The starting design is a 113-residue nanobody against a DUF2605 domain-containing protein from Cyanobacteriota, and it sits across a helical face of that target. The structures and outcomes described here are all computed predictions, not laboratory results.

Target sequence: MSRPHIPEPSLLKKVLEPLLEDFQYWFERSRTFLETETIEFLETHEQQDLLHRVIKAQQEVNSAKMMLEATGCQAGVDMSVLMPWHHLLTECWQISMRFRAQHSQALNVRE

Starting design: QVQLQESGGGLVQPGGSLRLSCAASGTGANLNSMGWYRQAPGKERELVASILSGGLTNYAESVEGRFTISRDNVKNTLYLQMNSLKPEDTAMYYCRDERRGSWGQGTQVTVSS

Predicted structure:
């Protein structure tokens, strides 16, 4: 786990802003996946819970990015928030990879 | 336009190691959100590892603990260190700039005894 420095405003913009944009990108990709696919190895409530958590995380990331911009890059983001976002994204990514592997195996078996 | 060039693939015995490189070039080239993908014969291209702008990484379960994604932002080069290679790791490996959707041409990794 990397330790945040006492950051200069330009360092916050160079490091934190791109990180927030990456979370925005990956959570949107995950949300689209969860909204458009039926994931057969999840119960319906598990998929809905995951989707709701992703939507909430999107809102949190968007708010953090607006705060960073509004304060002229004077505000940081606490590690207590970054780590849950990372864990959620990892969960979504592992589910997506499992889903795609099962689709590939099904196609191969039919041959 | 961002151009990506992979290198470092080859033929290796099971248990061996390889280090793949992906050099990024072009106007606006950066390595903020990058991924390594692989495609085995007859299968779809699959994400193997990714790295975000803060250095946060994710790995496919099948490679966790064996592969390490990293980058050198001074050289604009993305790396994939692959240890303890197995025959099922045989594939064409591609790097991708996730935000721009750009792909490299690929480098072949073959693990065979």
């Amino acid at each position: 786990m990397s330790r945040p420095h006492i950051p200069e405003p330009s360092l916050l913009k160079k490091v934190l802003e791109p990180l927030l944009e990456d979370f925005q990108y990956w959570f949107e990709r995950s949300r689209t996946f969860l909204e458009t696919e039926t994931i057969e190895f999840l119960e319906t409530h598990e998929q809905q819970d995951l989707l709701h958590r992703v939507i909430k995380a999107q809102q949190e990331v968007n708010s953090a990015k607006m705060m960073l911009e509004a304060t002229g890059c004077q505000a940081g983001v606490d590690m207590s928030v970054l780590m849950p976002w990372h864990h959620l994204l990892t969960e979504c990514w592992q589910i997506s990879m499992r889903f795609r592997a099962q689709h590939s195996q099904a196609l191969n078996v039919r041959e | 336009q961002v151009q990506l060039q992979e290198s470092g693939g080859g033929l290796v015995q099971p248990g061996g190691s390889l280090r793949l490189s992906c050099a990024a070039s072009g106007t606006g080239a950066n390595l903020n959100s990058m991924g390594w993908y692989r495609q085995a014969p007859g299968k779809e291209r699959e994400l193997v590892a990714s790295i975000l702008s803060g250095g946060l990484t994710n790995y496919a379960e099948s490679v966790e603990g064996r592969f390490t994604i990293s980058r050198d932002n001074v050289k604009n080069t993305l790396y994939l260190q692959m240890n303890s290679l197995k025959p099922e790791d045989t594939a064409m490996y591609y790097c991708r700039d996730e935000r721009r959707g750009s792909w490299g041409q690929g480098t072949q990794v073959t693990v065979s005894s």

Numbering is sequential along each chain, and mutations always refer to the binder. In CDR2, L52 rests on target L19, D22, F23 and W26, while S53 hydrogen-bonds to target D22. In CDR1, S33 hydrogen-bonds to target W26. CDR3 forms salt bridges from E98 to target R29 and from R99 to target E21 and D22. Framework L47 lies against target W26, W93 and M97.

## S33G and L52D

This variant replaces S33, bonded to target W26, and L52, which covers target L19, D22, F23 and W26. With both mutations, predicted affinity decreases. No reliable pose emerges, and the starting design is retained. Aspartate probably suits a hydrophobic patch beside target D22 poorly, though removing the serine hydroxyl may also matter.

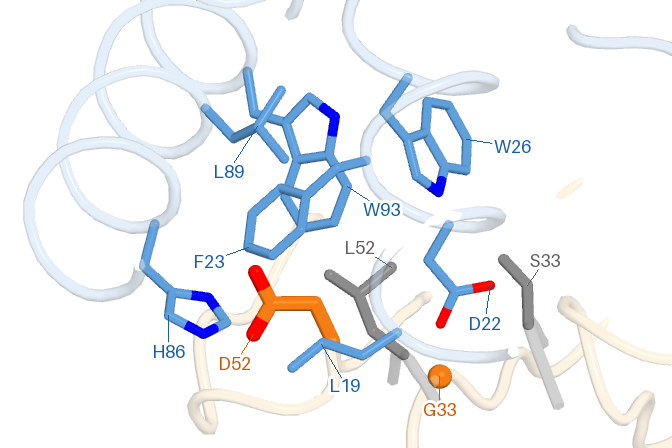
L52D and S33G near target L19, D22, F23 and W26, with old side chains gray, new ones orange and target residues blue. These views use one predicted model apiece and draw its polar contacts as dashes; the text counts only contacts that most of the models share.

## G54A

Consider G54A, at a glycine that only grazes target L19. It helps predicted binding and is carried forward. A54 packs against target L19, and the pose shifts: binder Y37 reaches target M97 while binder L47 leaves target W26 and W93. The added methyl group plausibly fills a small hydrophobic gap.

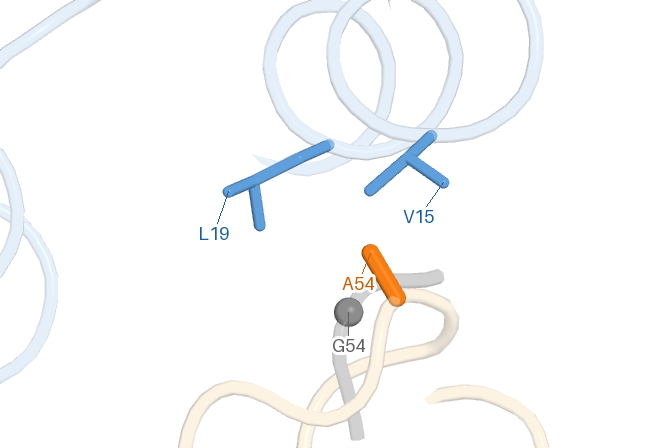
G54A beside target V15 and L19.

## N30S and S53R

Binder N30 has no steady contact, while S53 hydrogen-bonds to target D22. The modelled grip of this variant tightens, and both mutations are kept. R53 forms a salt bridge with target D22 and a hydrogen bond to the backbone of target P18. S30 remains disengaged, so charge pairing is the likelier explanation, although neither mutation is tested alone.

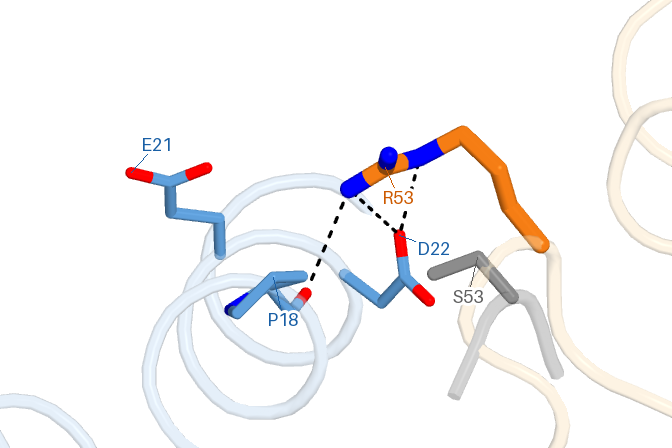
S53R with target P18, E21 and D22.

## N32R and S33N

Binder N32 has no lasting partner, while S33 bonds to target W26 and lies against target W26 and W93. With both mutations in place, the binder is predicted to outperform the best design so far, and replaces it. N33 keeps the serine's contacts and adds a hydrogen bond to target D22, which R32 only brushes. The amide may help by bridging two partners, and the added positive charge may also contribute.

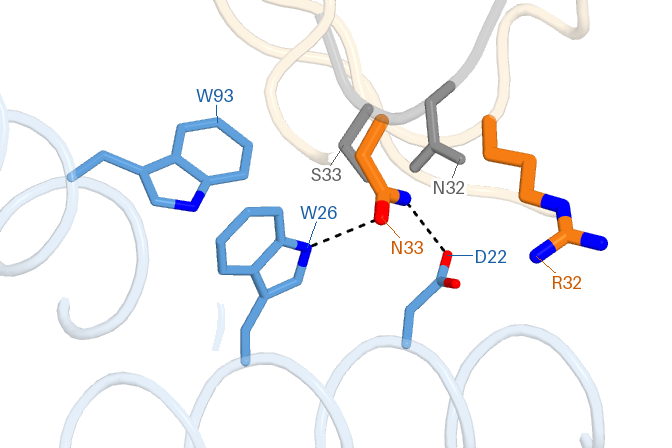
S33N and N32R with target D22, W26 and W93.

## T57R and R96L

Binder T57 grazes target H86, and binder R96 lies near the like charge of target R100. Grafting these mutations onto the best design so far greatly loosens its predicted grip. The variant has no dependable pose and is dropped. Any relief of charge repulsion is apparently outweighed, for reasons the contacts do not reveal.

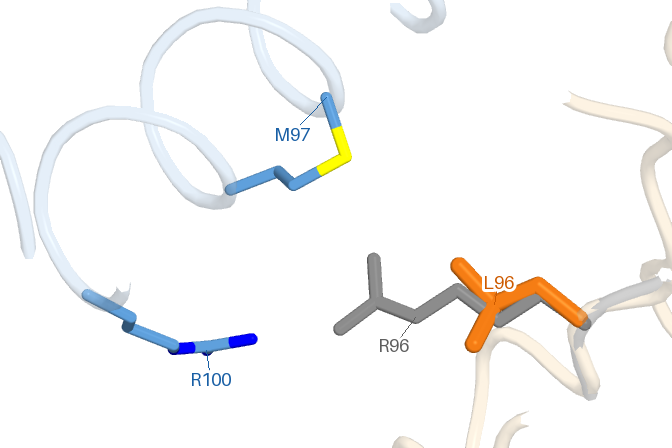
R96L laid onto the earlier design's pose, near target M97 and R100.

## T57L

Here T57, in marginal contact with target H86, changes alone. If tested, T57L should come out far behind the best design so far. No reliable pose is found, and threonine stays. So faint a contact cannot explain the loss; the small, β-branched threonine may instead support the binder's local conformation.

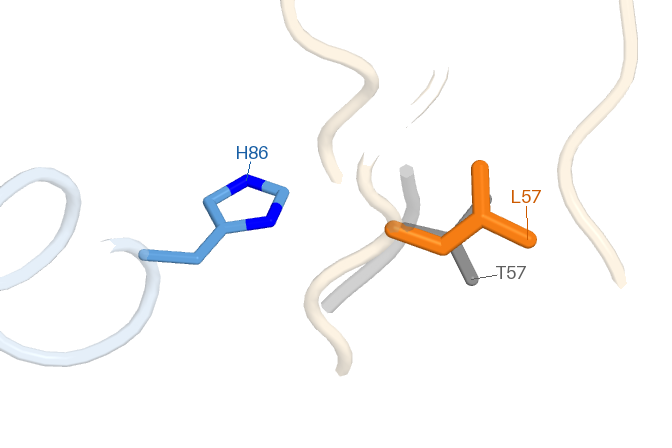
T57L laid onto the earlier design's pose, near target H86.

## L56I and E98D

Binder L56 nestles among target L19, F23, M79 and H86, while E98 lies against target W26 and W93. With these mutations, affinity is expected to fall sharply. The variant cannot be placed with confidence and is discarded. Both changes preserve chemical character, suggesting that branching or reach matters at one or both sites.

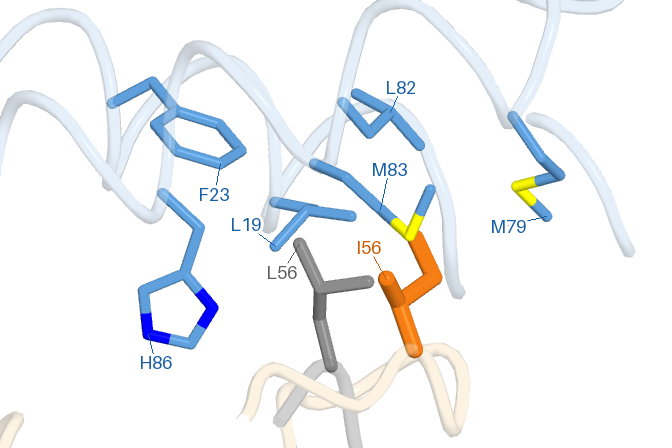
L56I among target L19, F23, M79 and H86.

## L56N and E98A

These mutations also replace L56, in the target's pocket around L19 and F23, and E98, on target W26 and W93. They severely hurt predicted binding and are not kept. No convincing pose results. A polar amide in the pocket and a shortened side chain at the tryptophans could each remove useful packing.

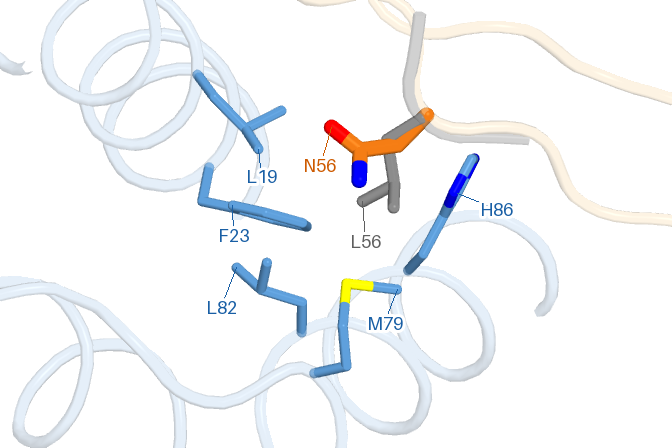
L56N laid onto the earlier design's pose, among target L19, F23, M79, L82 and H86.

## G55D

Binder G55 makes no sustained contact with the target. The computed grip of the G55D variant tightens, making it the best design so far. D55 has no steady partner either, but binder A54 regains packing on target L19 that was lost with N32R and S33N. An indirect effect on loop shape is plausible.

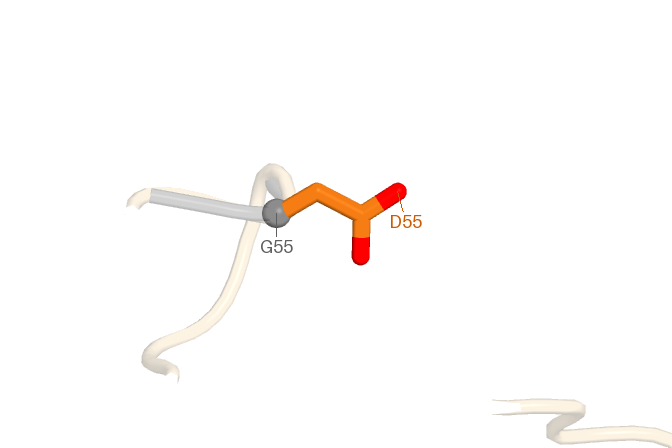
G55D, with no target residue close enough to be drawn.

## T57Q and E98D

Binder T57 skims target H86, and E98 rests on target W26 and W93. With both mutations in place, the binder is predicted to fall far short of the best design so far, so neither is kept. Q57 still skims target H86, D98 loses target W26, and binder N33 loses its hydrogen bonds. Aspartate may be too short, but position 57 is also sensitive on its own.

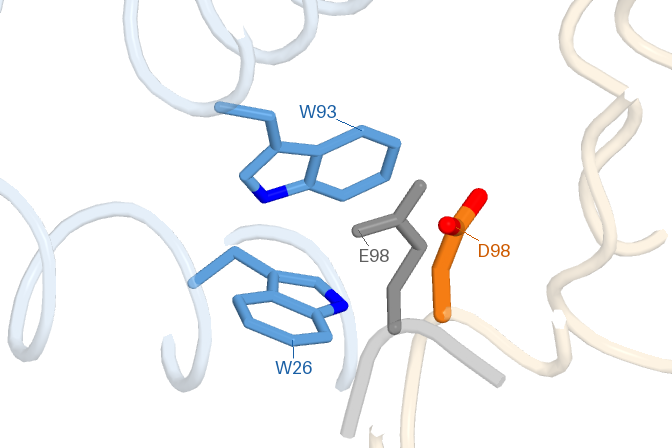
E98D with target W26 and W93.

## R96Q

Binder R96 now makes only glancing contact with target M97. Grafting R96Q onto the best design so far greatly weakens its modelled grip, so arginine stays. Q96 has no steady contact, and hydrogen bonds disappear between binder N33 and target W26, and between binder R53 and target P18. R96 may help position the binding loops indirectly.

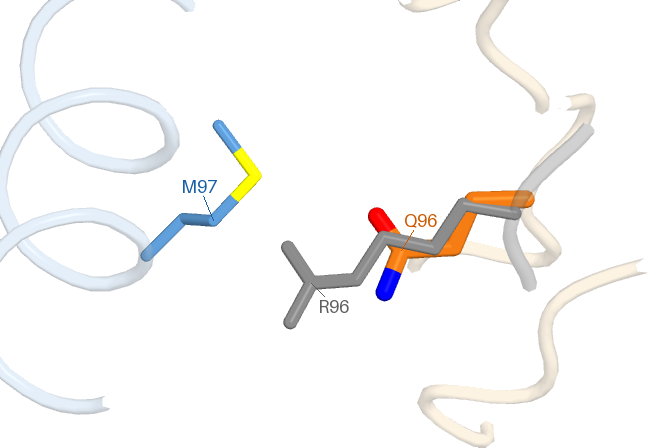
R96Q near target M97.

## R32I and R96S

Binder R32 and R96 lightly touch target D22 and M97, respectively. If tested, this variant should come out behind the best design so far, and it is set aside. Neither new residue engages the target steadily, and binder R53 loses hydrogen bonds to target P18 and D22. The cost again appears indirect and cannot be assigned to either mutation.

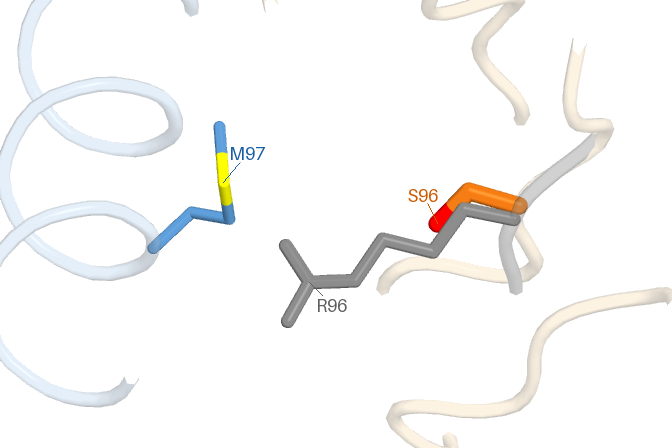
R96S near target M97.

## L56W and R99K

Binder L56 contacts target L19, F23, M79, L82 and H86, while R99 pairs with target D22 and lies on target Y25 and W26. With these mutations, predicted affinity drops steeply, and neither is retained. W56 loses target F23, and K99 keeps the aromatic contacts but loses the salt bridge. Tryptophan may fit the pocket poorly, and lysine may lack the geometry for both of arginine's roles.

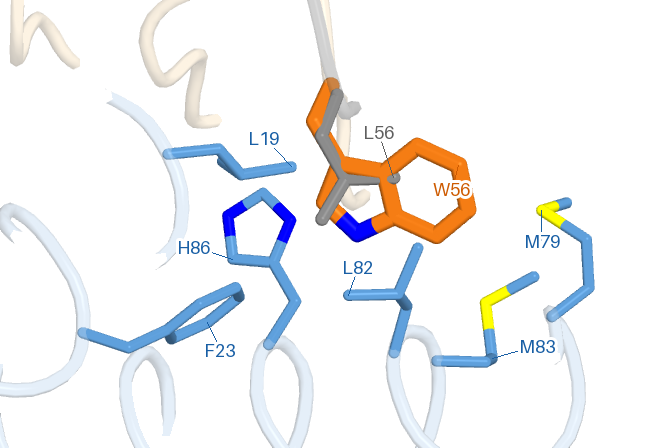
L56W among target L19, F23, M79, L82 and H86.

## N33I and R99P

Consider next N33, hydrogen-bonded to target D22 and W26, and R99, salt-bridged to target D22. Mutating both badly hurts predicted binding. The variant has no trustworthy pose and is dropped. Neither new side chain can make those polar interactions, and proline may also distort CDR3.

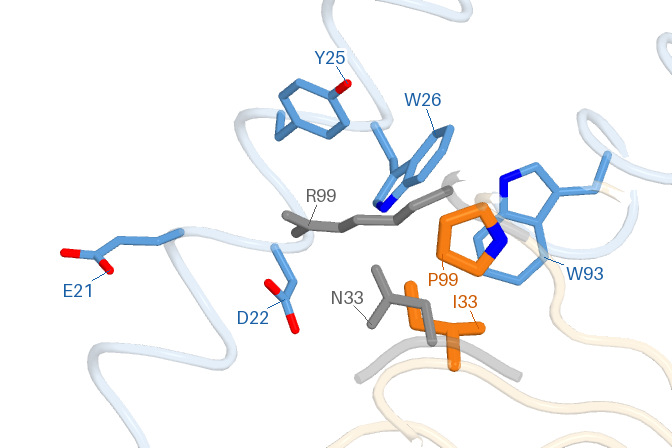
N33I and R99P near target D22, Y25 and W26.

## S50E and A54Y

Binder S50 bonds to target H86 and touches target W93, while A54 sits on target L19. The expected grip of this variant loosens greatly, so both small residues stay. No reliable pose emerges. Either larger side chain could crowd the interface, and glutamate may additionally bury a charge.

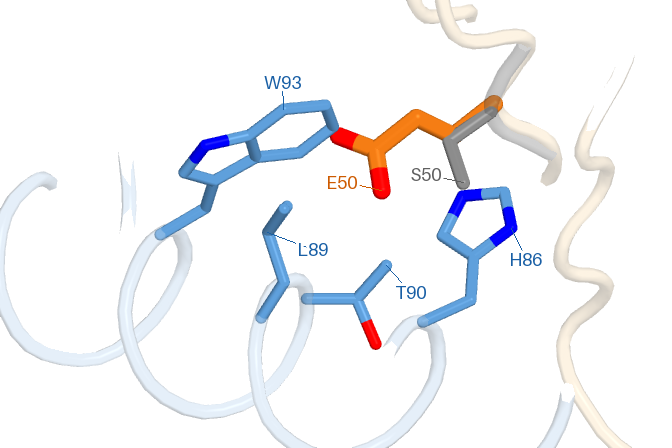
S50E laid onto the earlier design's pose, near target H86, L89, T90 and W93.

## N33R and N58H

Binder N33 bridges target D22 and W26, and N58 lies against target H86 and T90. With both mutations in place, the binder is predicted to trail the best design so far by a wide margin. It lacks a dependable pose and is discarded. Arginine may be too bulky here despite the nearby acid, although histidine could also be responsible.

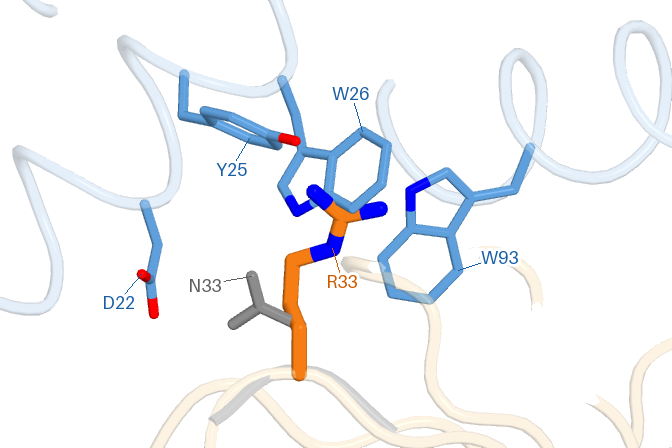
N33R near target D22, Y25, W26 and W93.

## R53F and E98V

Binder R53 forms salt bridges with target E21 and D22 and bonds to the backbone of target P18, while E98 covers target W26 and W93. Grafting these mutations onto the best design so far greatly loosens its predicted grip, and neither is kept. The pose shifts, F53 settles against target L19, D22, F23, W26 and L89, and V98 retains only target W26. The new packing probably cannot offset the lost salt bridges and the framework contacts lost at target T90, Q94 and M97.

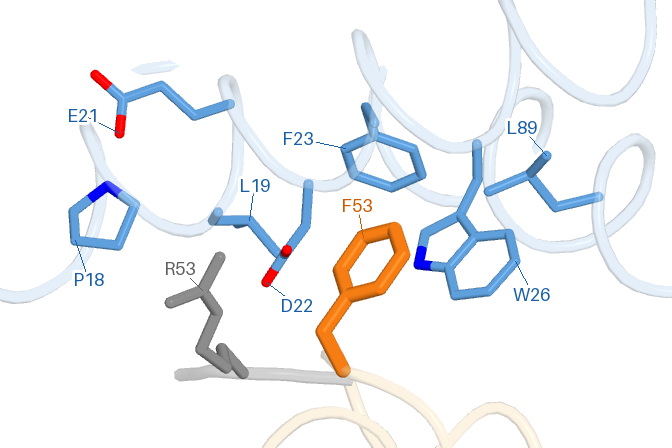
R53F near target L19, E21, D22, F23 and W26.

## The resulting design

The best design overall is the G55D variant, which carries N30S, N32R, S33N, S53R, G54A and G55D. It is predicted to bind far better than the starting design, and its interface is modelled with confidence.

Final sequence: QVQLQESGGGLVQPGGSLRLSCAASGTGASLRNMGWYRQAPGKERELVASILRADLTNYAESVEGRFTISRDNVKNTLYLQMNSLKPEDTAMYYCRDERRGSWGQGTQVTVSS

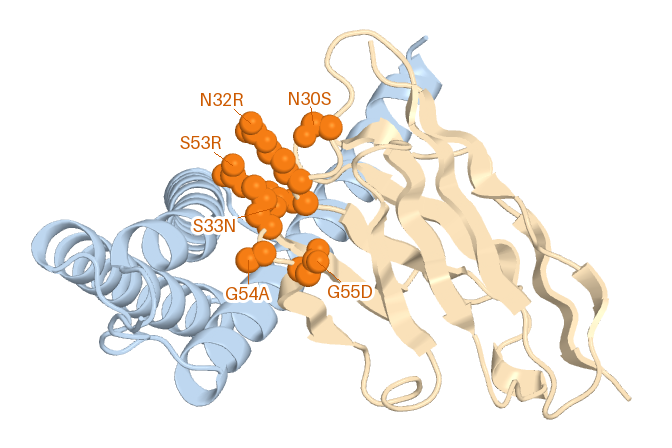
The final complex, with the target pale blue, the binder pale orange and side chains that differ from the start as orange spheres.

## What the target favors

The predictions favor hydrogen-bond donors and positive charge around target E21 and D22, supplied by binder N33, R53 and R99. The neighboring hydrophobic surface, around target L19 and F23, suits leucines at binder positions 52 and 56 and alanine at 54. Binder E98 has the reach to lie across target W26 and W93, while compact, polar S50 and N58 fit beside target H86. The framework contributes too, with L47 on target T90 and Q94, and Y37, R45 and W103 on target M97.

The predictions also favor binder D55, T57 and R96 despite their little or no direct contact, so a sparse contact does not mark a position as free to change. They disfavor acids at binder positions 50 and 52, aromatic bulk at 53, 54 and 56, shorter side chains at 98, and replacing N33, L56 or R99, although these cautions come from paired mutations whose separate costs are unknown.